Nanobody design against a DUF6984 domain-containing protein

The site on this DUF6984 domain-containing protein from Thalassospira alkalitolerans posed a problem of mixed chemistry. Its strands and loops placed hydrophobic side chains, including a tryptophan, among threonines and acidic residues. A nanobody had to cover the nonpolar surface without leaving buried polar groups short of partners. All structures and binding outcomes described here were computed rather than measured.

Target sequence: MRQIKESEKRIIEALSKVANISIDIITGQKVWEINPEMGSIRSKSCRKEQPVKAISTCEYTDTDGTPVVVTLLLTEDGFFGELDFWKVTDEPIIGDHPSISSLKNFIKI

Starting nanobody sequence: QVQLVETGGGLVQPGGSLRLSCTASGFTLNFYYTTWYRQAPGKQRELVAVISIRLGYINYTDSVRGRFTISRDNTKNMVYLQMNSLKPEDTAVYYCNVYLNESWGQGTQVTVSS

Here is the predicted structure of the unmutated complex.
């Protein structure tokens, strides 16, 4: 368990804006790293088995040219639940988190 | 809940062909990336092919590139895997899945044996 990174917070904020919602992510928010190869995270308060609902998604391109899908998921109560990263070849993500300007193909779910 | 059904497996000789089909109930496959995986006995499940028609992306693992073709029928909410020039090392249970779905279907057995 660790503190949320500023890069993760910015991505969550971009994805919440697409869904026209506001999520309180405070400095020092704790997260679980649930997929080290992709970098997916869950809120400390969101248990592994607790249901989450996808609300928005976007994409960026990893350094090898492969798409990475990024999805924001909320708890049923509307709090931050999970930020999911999935490189579409199932290979580990190589690059660092993307800049906000490199995020594309935003979709509200 | 998404339910996935894989069909089209069987026993074939090396060099033969099979066409696998993936259907989903509960949502449209066109919206997400759809992926074929395979798992041979004693091995980890591995990606075989991935498609997103909406985003115009198709990719394959190197061992099947040029032999397998992933495609979708826009009218039937189905994804296919055409497998040509089959080799014994292609023997596995084949699964399809969609992004973020954690429930797997039963898969379809492909056996390539002389």

Residues were numbered sequentially along each chain, without an antibody scheme. In the starting model, the binder's Tyr33 in CDR1 and Tyr99 in CDR3 lay against the target's Val69 and Trp86, while CDR2 and the framework reached the surrounding loops. Each variant was made from the best design so far and compared with it.

The T35S/L55I variant came out behind in the prediction. The binder's Thr35 in CDR1 had only grazed the target's Trp86, and Leu55 in CDR2 had rested on the target's Asn105. Serine removed a methyl group and isoleucine moved a branch toward the backbone, but no reliable pose emerged to show which mattered.

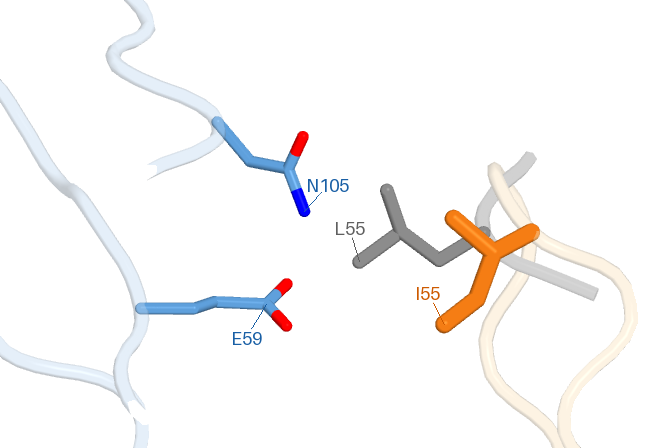
L55I near the target's Glu59 and Asn105, laid onto the earlier design's pose, with the old side chain gray, the new one orange and target residues blue. Here and below, any dashes link polar atoms that lie close in one sampled model; only those that persist from model to model count as bonds in the text.

With I53R, predicted affinity decreased. The binder's Ile53 in CDR2 had no consistent target contact, and the arginine variant could not be placed confidently, so the contacts offered no explanation.

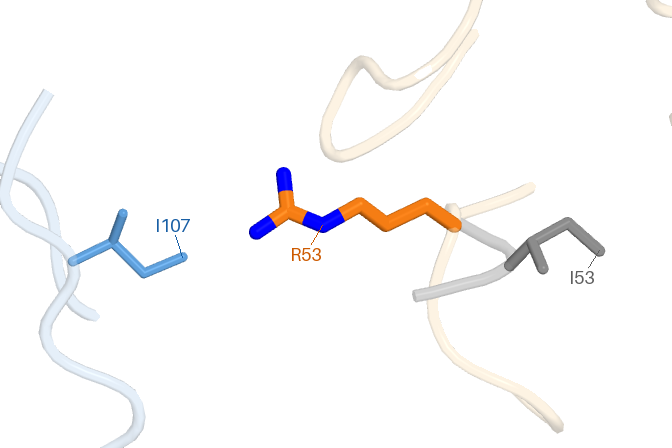
I53R and the target's Ile107, with the variant laid onto the earlier design's pose.

Y33L/Y57H underperformed in silico. The binder's Tyr33 had hydrogen-bonded to the target's Glu59 and packed against Glu59, Val69, Trp86 and Val88, while Tyr57 in CDR2 had covered the target's Pro67 and Val88. Leucine could not supply that hydrogen bond, and histidine offered a smaller, more polar ring. Either might have contributed, and the new pose was uncertain.

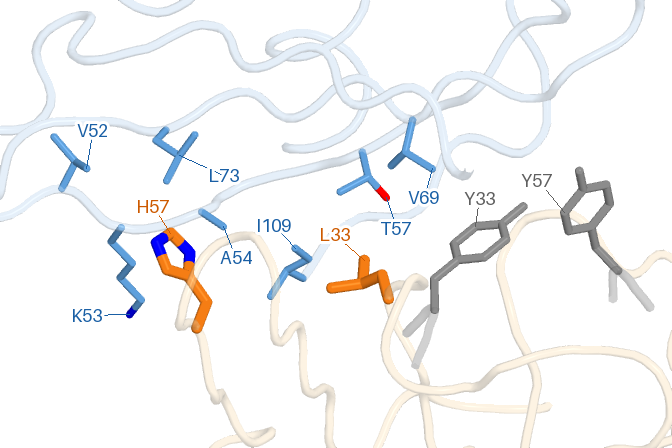
Y33L/Y57H, with target residues including Thr57, Val69, Leu73 and Ile109.

Y33S/Y99H was predicted to impair binding. Besides removing the ring at binder position 33, it shortened Tyr99, which had packed against the target's Val69 and Trp86 and hydrogen-bonded to Thr71 and Asp84. No dependable pose was found, and this pair alone could not apportion the loss.

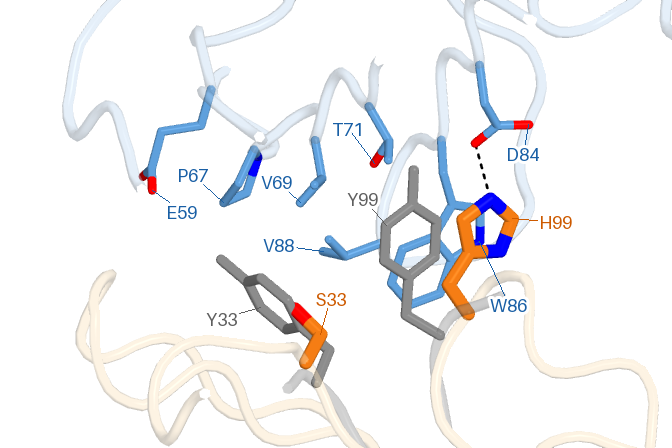
Y33S/Y99H, with target residues including Glu59, Val69, Asp84 and Trp86.

L100I made the modelled interaction stronger and was carried forward. This CDR3 side chain traded contact with the target's Thr71 for contact with Ile109, while the binder's Tyr33 stopped packing against Glu59 but kept its hydrogen bond. Pairing two hydrophobic side chains may have helped in this setting.

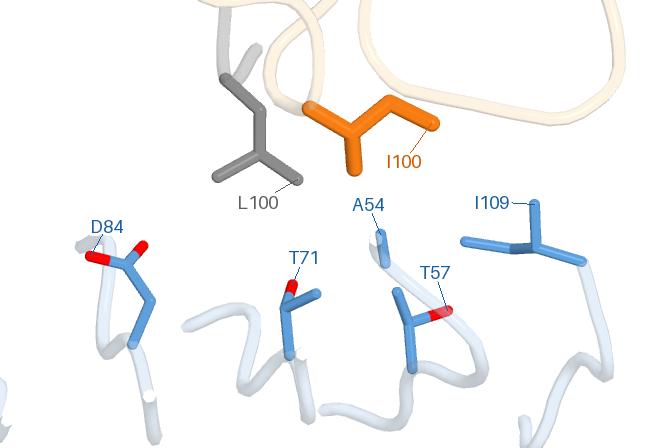
L100I among target residues including Thr71, Asp84 and Ile109.

Y57W sharply decreased predicted affinity. The binder's Tyr57 had lain against the target's Pro67 and Val88, and the tryptophan variant had no trustworthy pose. Tryptophan preserved aromatic character, so the loss suggested that the size or shape of the ring mattered.

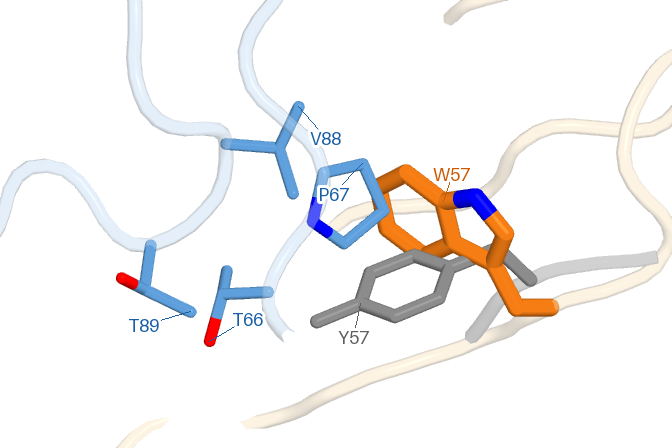
Y57W laid onto the earlier design's pose, near the target's Pro67 and Val88.

Y33G fell far behind in the prediction. Glycine removed the whole binder side chain that had linked the target's Glu59 to the hydrophobic patch of Val69, Trp86 and Val88. The complex could not be modelled confidently, plausibly because both polar and nonpolar contacts had gone.

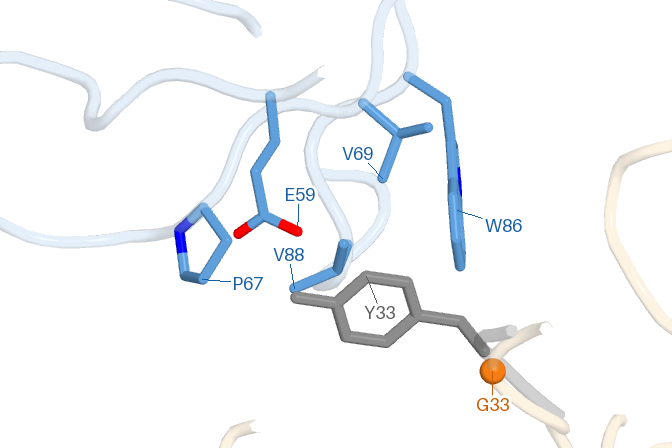
Y33G laid onto the earlier design's pose, by the target's Glu59, Val69, Trp86 and Val88.

With V50I, the modelled interaction became much weaker. The binder's Val50 in CDR2 had made only marginal contact with the target's Trp86 and Val88. An extra carbon might have crowded this spot or neighboring binder residues, though no reliable pose was available to check.

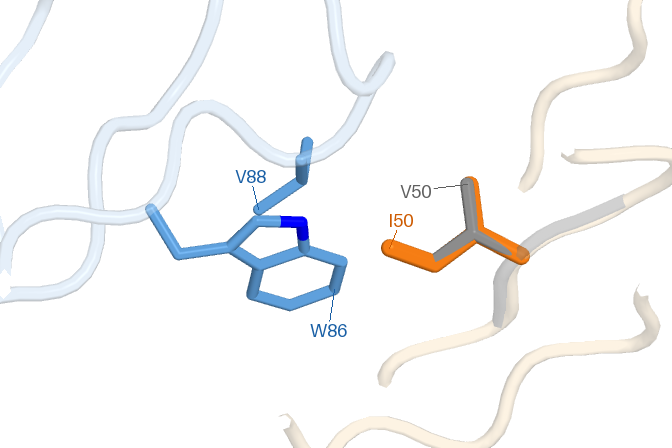
V50I beside the target's Trp86 and Val88, laid onto the earlier design's pose.

Y33S on its own underperformed badly in silico and left the binder's placement uncertain. Serine kept a hydroxyl, but was probably too short to reach the target's Glu59 or cover Val69, Trp86 and Val88. This substitution could therefore have accounted for the earlier loss with Y33S/Y99H.

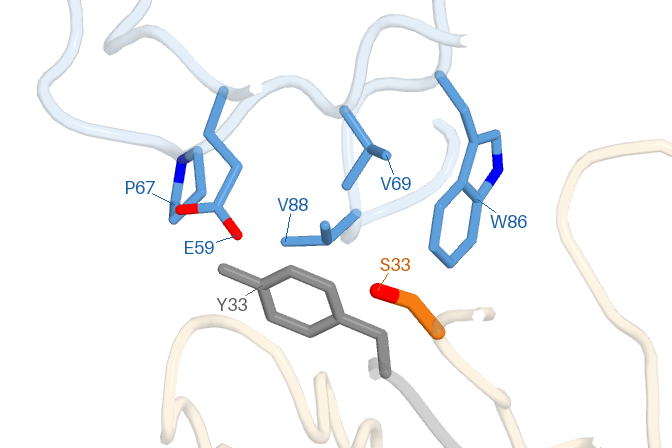
Y33S with the target's Glu59, Pro67, Val69, Trp86 and Val88.

N59H/Y99H was predicted to improve binding and became the best design so far. At binder position 59 in CDR2, histidine packed against the target's Thr89, which asparagine had barely reached. The binder's His99 kept the hydrogen bond to Asp84 and the contact with Trp86, but gave up Val69. Elsewhere, the binder's Tyr32 met the target's Ile107 and Tyr33 added packing with Glu59 and Pro67, while Thr35 lost Trp86 and Arg54 lost Ile107. The smaller ring at 99 may have let CDR1 settle differently, but neither substitution was tested alone.

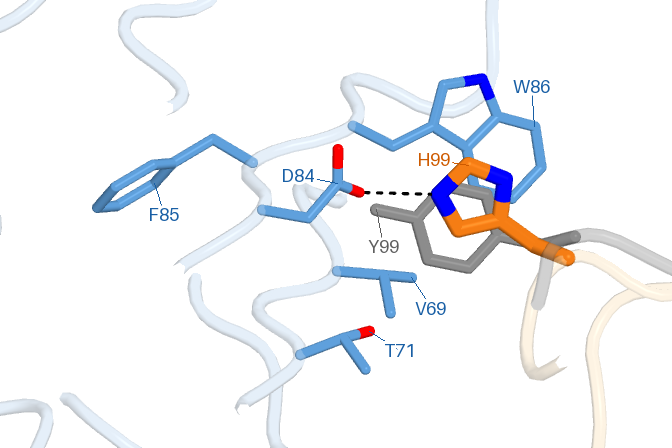
Y99H with target residues including Val69, Asp84 and Trp86.

Y57L came out well behind in the prediction, with no confident placement of the binder. Leucine was hydrophobic but lacked the flat ring that had covered the target's Pro67 and Val88. Together with the tryptophan result, this suggested a fit specific to tyrosine's shape.

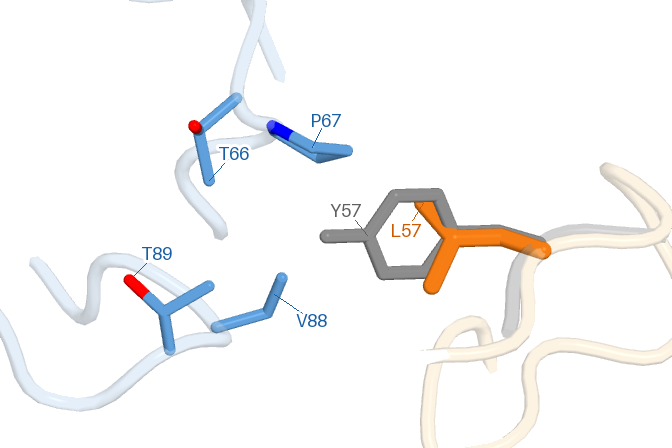
Y57L near the target's Pro67 and Val88, laid onto the earlier design's pose.

I53R/I100L increased predicted affinity, and both substitutions were kept. The binder's Arg53, like the isoleucine before it, made no consistent target contact. The restored Leu100 moved from the target's Ile109 back to Thr71, and the binder's framework Tyr37 lost its hydrogen bond and packing with the target's Asp90. These contacts did not explain the gain. I53R alone had fared worse earlier and isoleucine had been favored at 100, so the effects appeared to depend on the surrounding sequence.

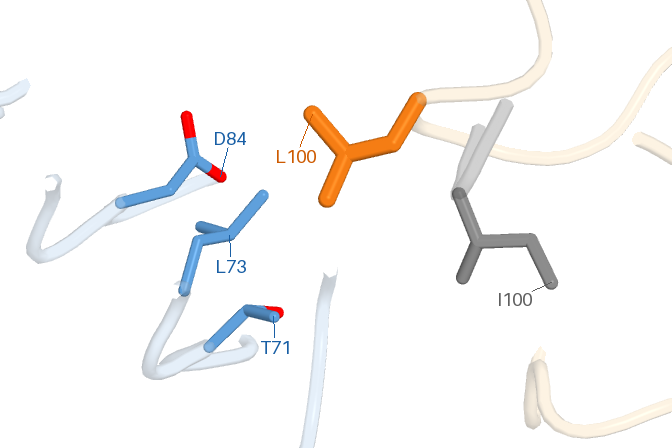
I100L with the target's Thr71, Leu73 and Asp84, the old binder laid onto the new pose.

Y32P outperformed the best design so far in silico and replaced it. In CDR1, the binder's Tyr32 had touched only the target's Ile107, whereas proline packed against both Ile107 and Val69. The binder's Arg54 also regained Ile107, and Leu100 added the target's Leu73 and Asp84. The compact nonpolar ring may have allowed a closer approach while restraining the loop.

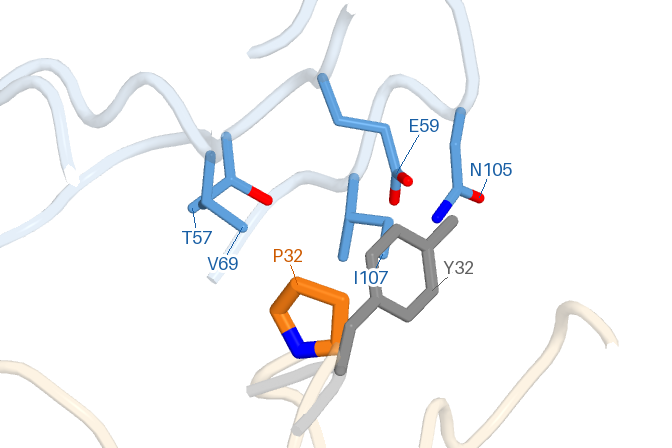
Y32P among target residues including Val69, Asn105 and Ile107.

Y33R was predicted to impair binding severely. The binder's Tyr33 by then spanned the target's Glu59, Pro67, Val69, Trp86 and Val88. Arginine could in principle have paired with Glu59, but no credible pose resulted. A flexible, charged chain was probably a poor cover for the hydrophobic patch.

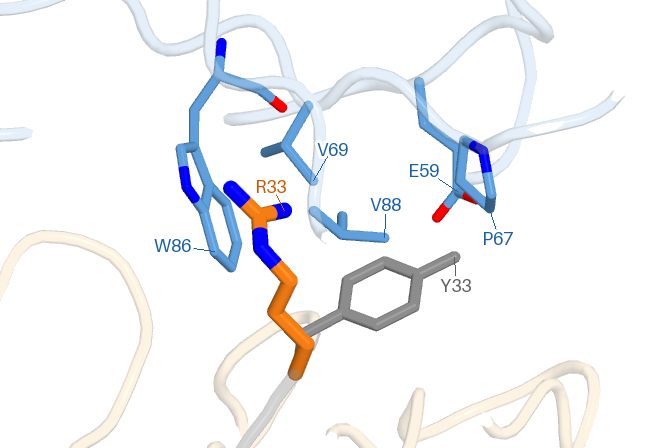
Y33R laid onto the earlier design's pose, with the target's Glu59, Pro67, Val69, Trp86 and Val88.

H59R weakened the modelled interaction. The binder's Arg59 still packed against the target's Thr89, while Arg54 gained a hydrogen bond to the target's Asn105 and His99 added packing with Asp84. The contacts did not account for the loss, and showed that added contacts need not mean a better prediction.

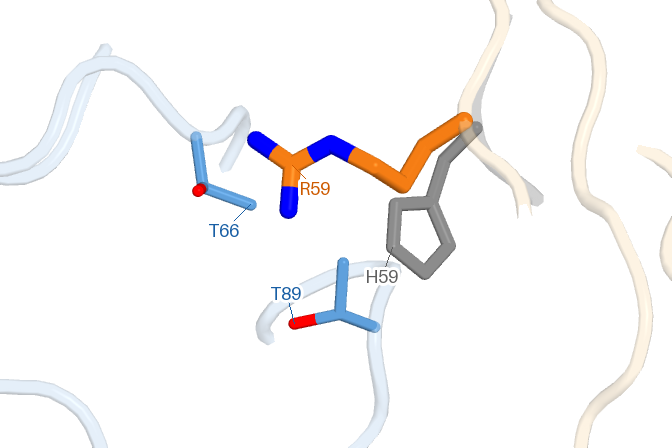
H59R with the target's Thr66 and Thr89.

Predicted affinity dropped steeply with Y33Q, and the pose was unreliable. Glutamine could donate a hydrogen bond to the target's Glu59, but had no aromatic face for Pro67, Val69, Trp86 and Val88. Like the other replacements at binder position 33, it probably supplied too little of what tyrosine combined.

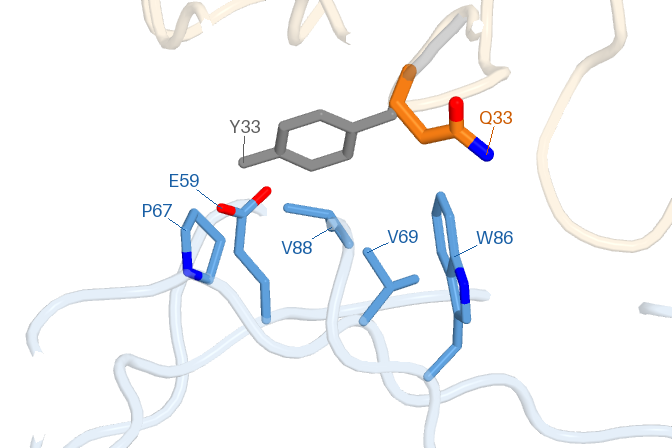
Y33Q laid onto the earlier design's pose, near the target's Glu59, Val69 and Trp86.

The best design overall was the one obtained with Y32P. It differed from the start by Y32P/I53R/N59H/Y99H, came out far ahead of it in the prediction, and had a confidently modelled interface.

Final nanobody sequence: QVQLVETGGGLVQPGGSLRLSCTASGFTLNFPYTTWYRQAPGKQRELVAVISRRLGYIHYTDSVRGRFTISRDNTKNMVYLQMNSLKPEDTAVYYCNVHLNESWGQGTQVTVSS

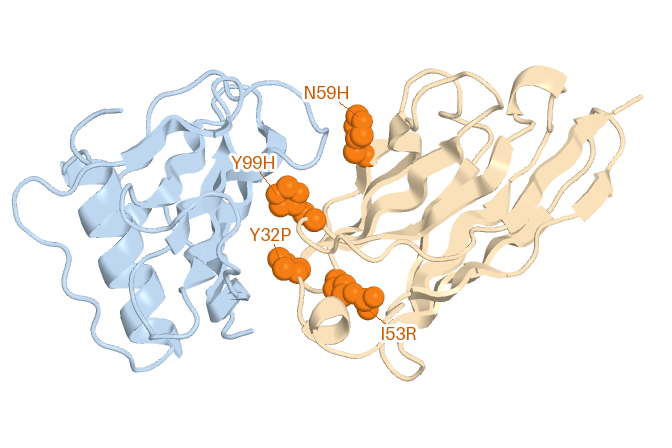
The whole final complex, with the target pale blue, the binder pale orange and side chains that differ from the start as orange spheres.

The predictions favored a binder built around two tyrosines. Tyr33 offered a hydroxyl to the target's Glu59 and a ring to the patch around Val69 and Trp86, while Tyr57 covered the target's Pro67 and Val88. Around them, the favored binder had a compact Pro32 against the target's Val69 and Ile107, and His99 hydrogen-bonding to Asp84 beside Trp86. Its His59 lay on the target's Thr89, and its hydrophobic Leu100 on Thr71, Leu73 and Asp84. The evidence for the histidines, Leu100 and the noncontacting Arg53 came from paired substitutions, so their individual value remained uncertain.

The predictions argued against small, aliphatic or flexible polar replacements for the binder's Tyr33, tryptophan or leucine at 57, enlarging Val50 to isoleucine, and arginine at 59. Despite the acidic residues at this site, they gave no general support for adding positive charge, and instead favored close-fitting rings over the hydrophobic surface with hydrogen-bond donors at its acidic edges.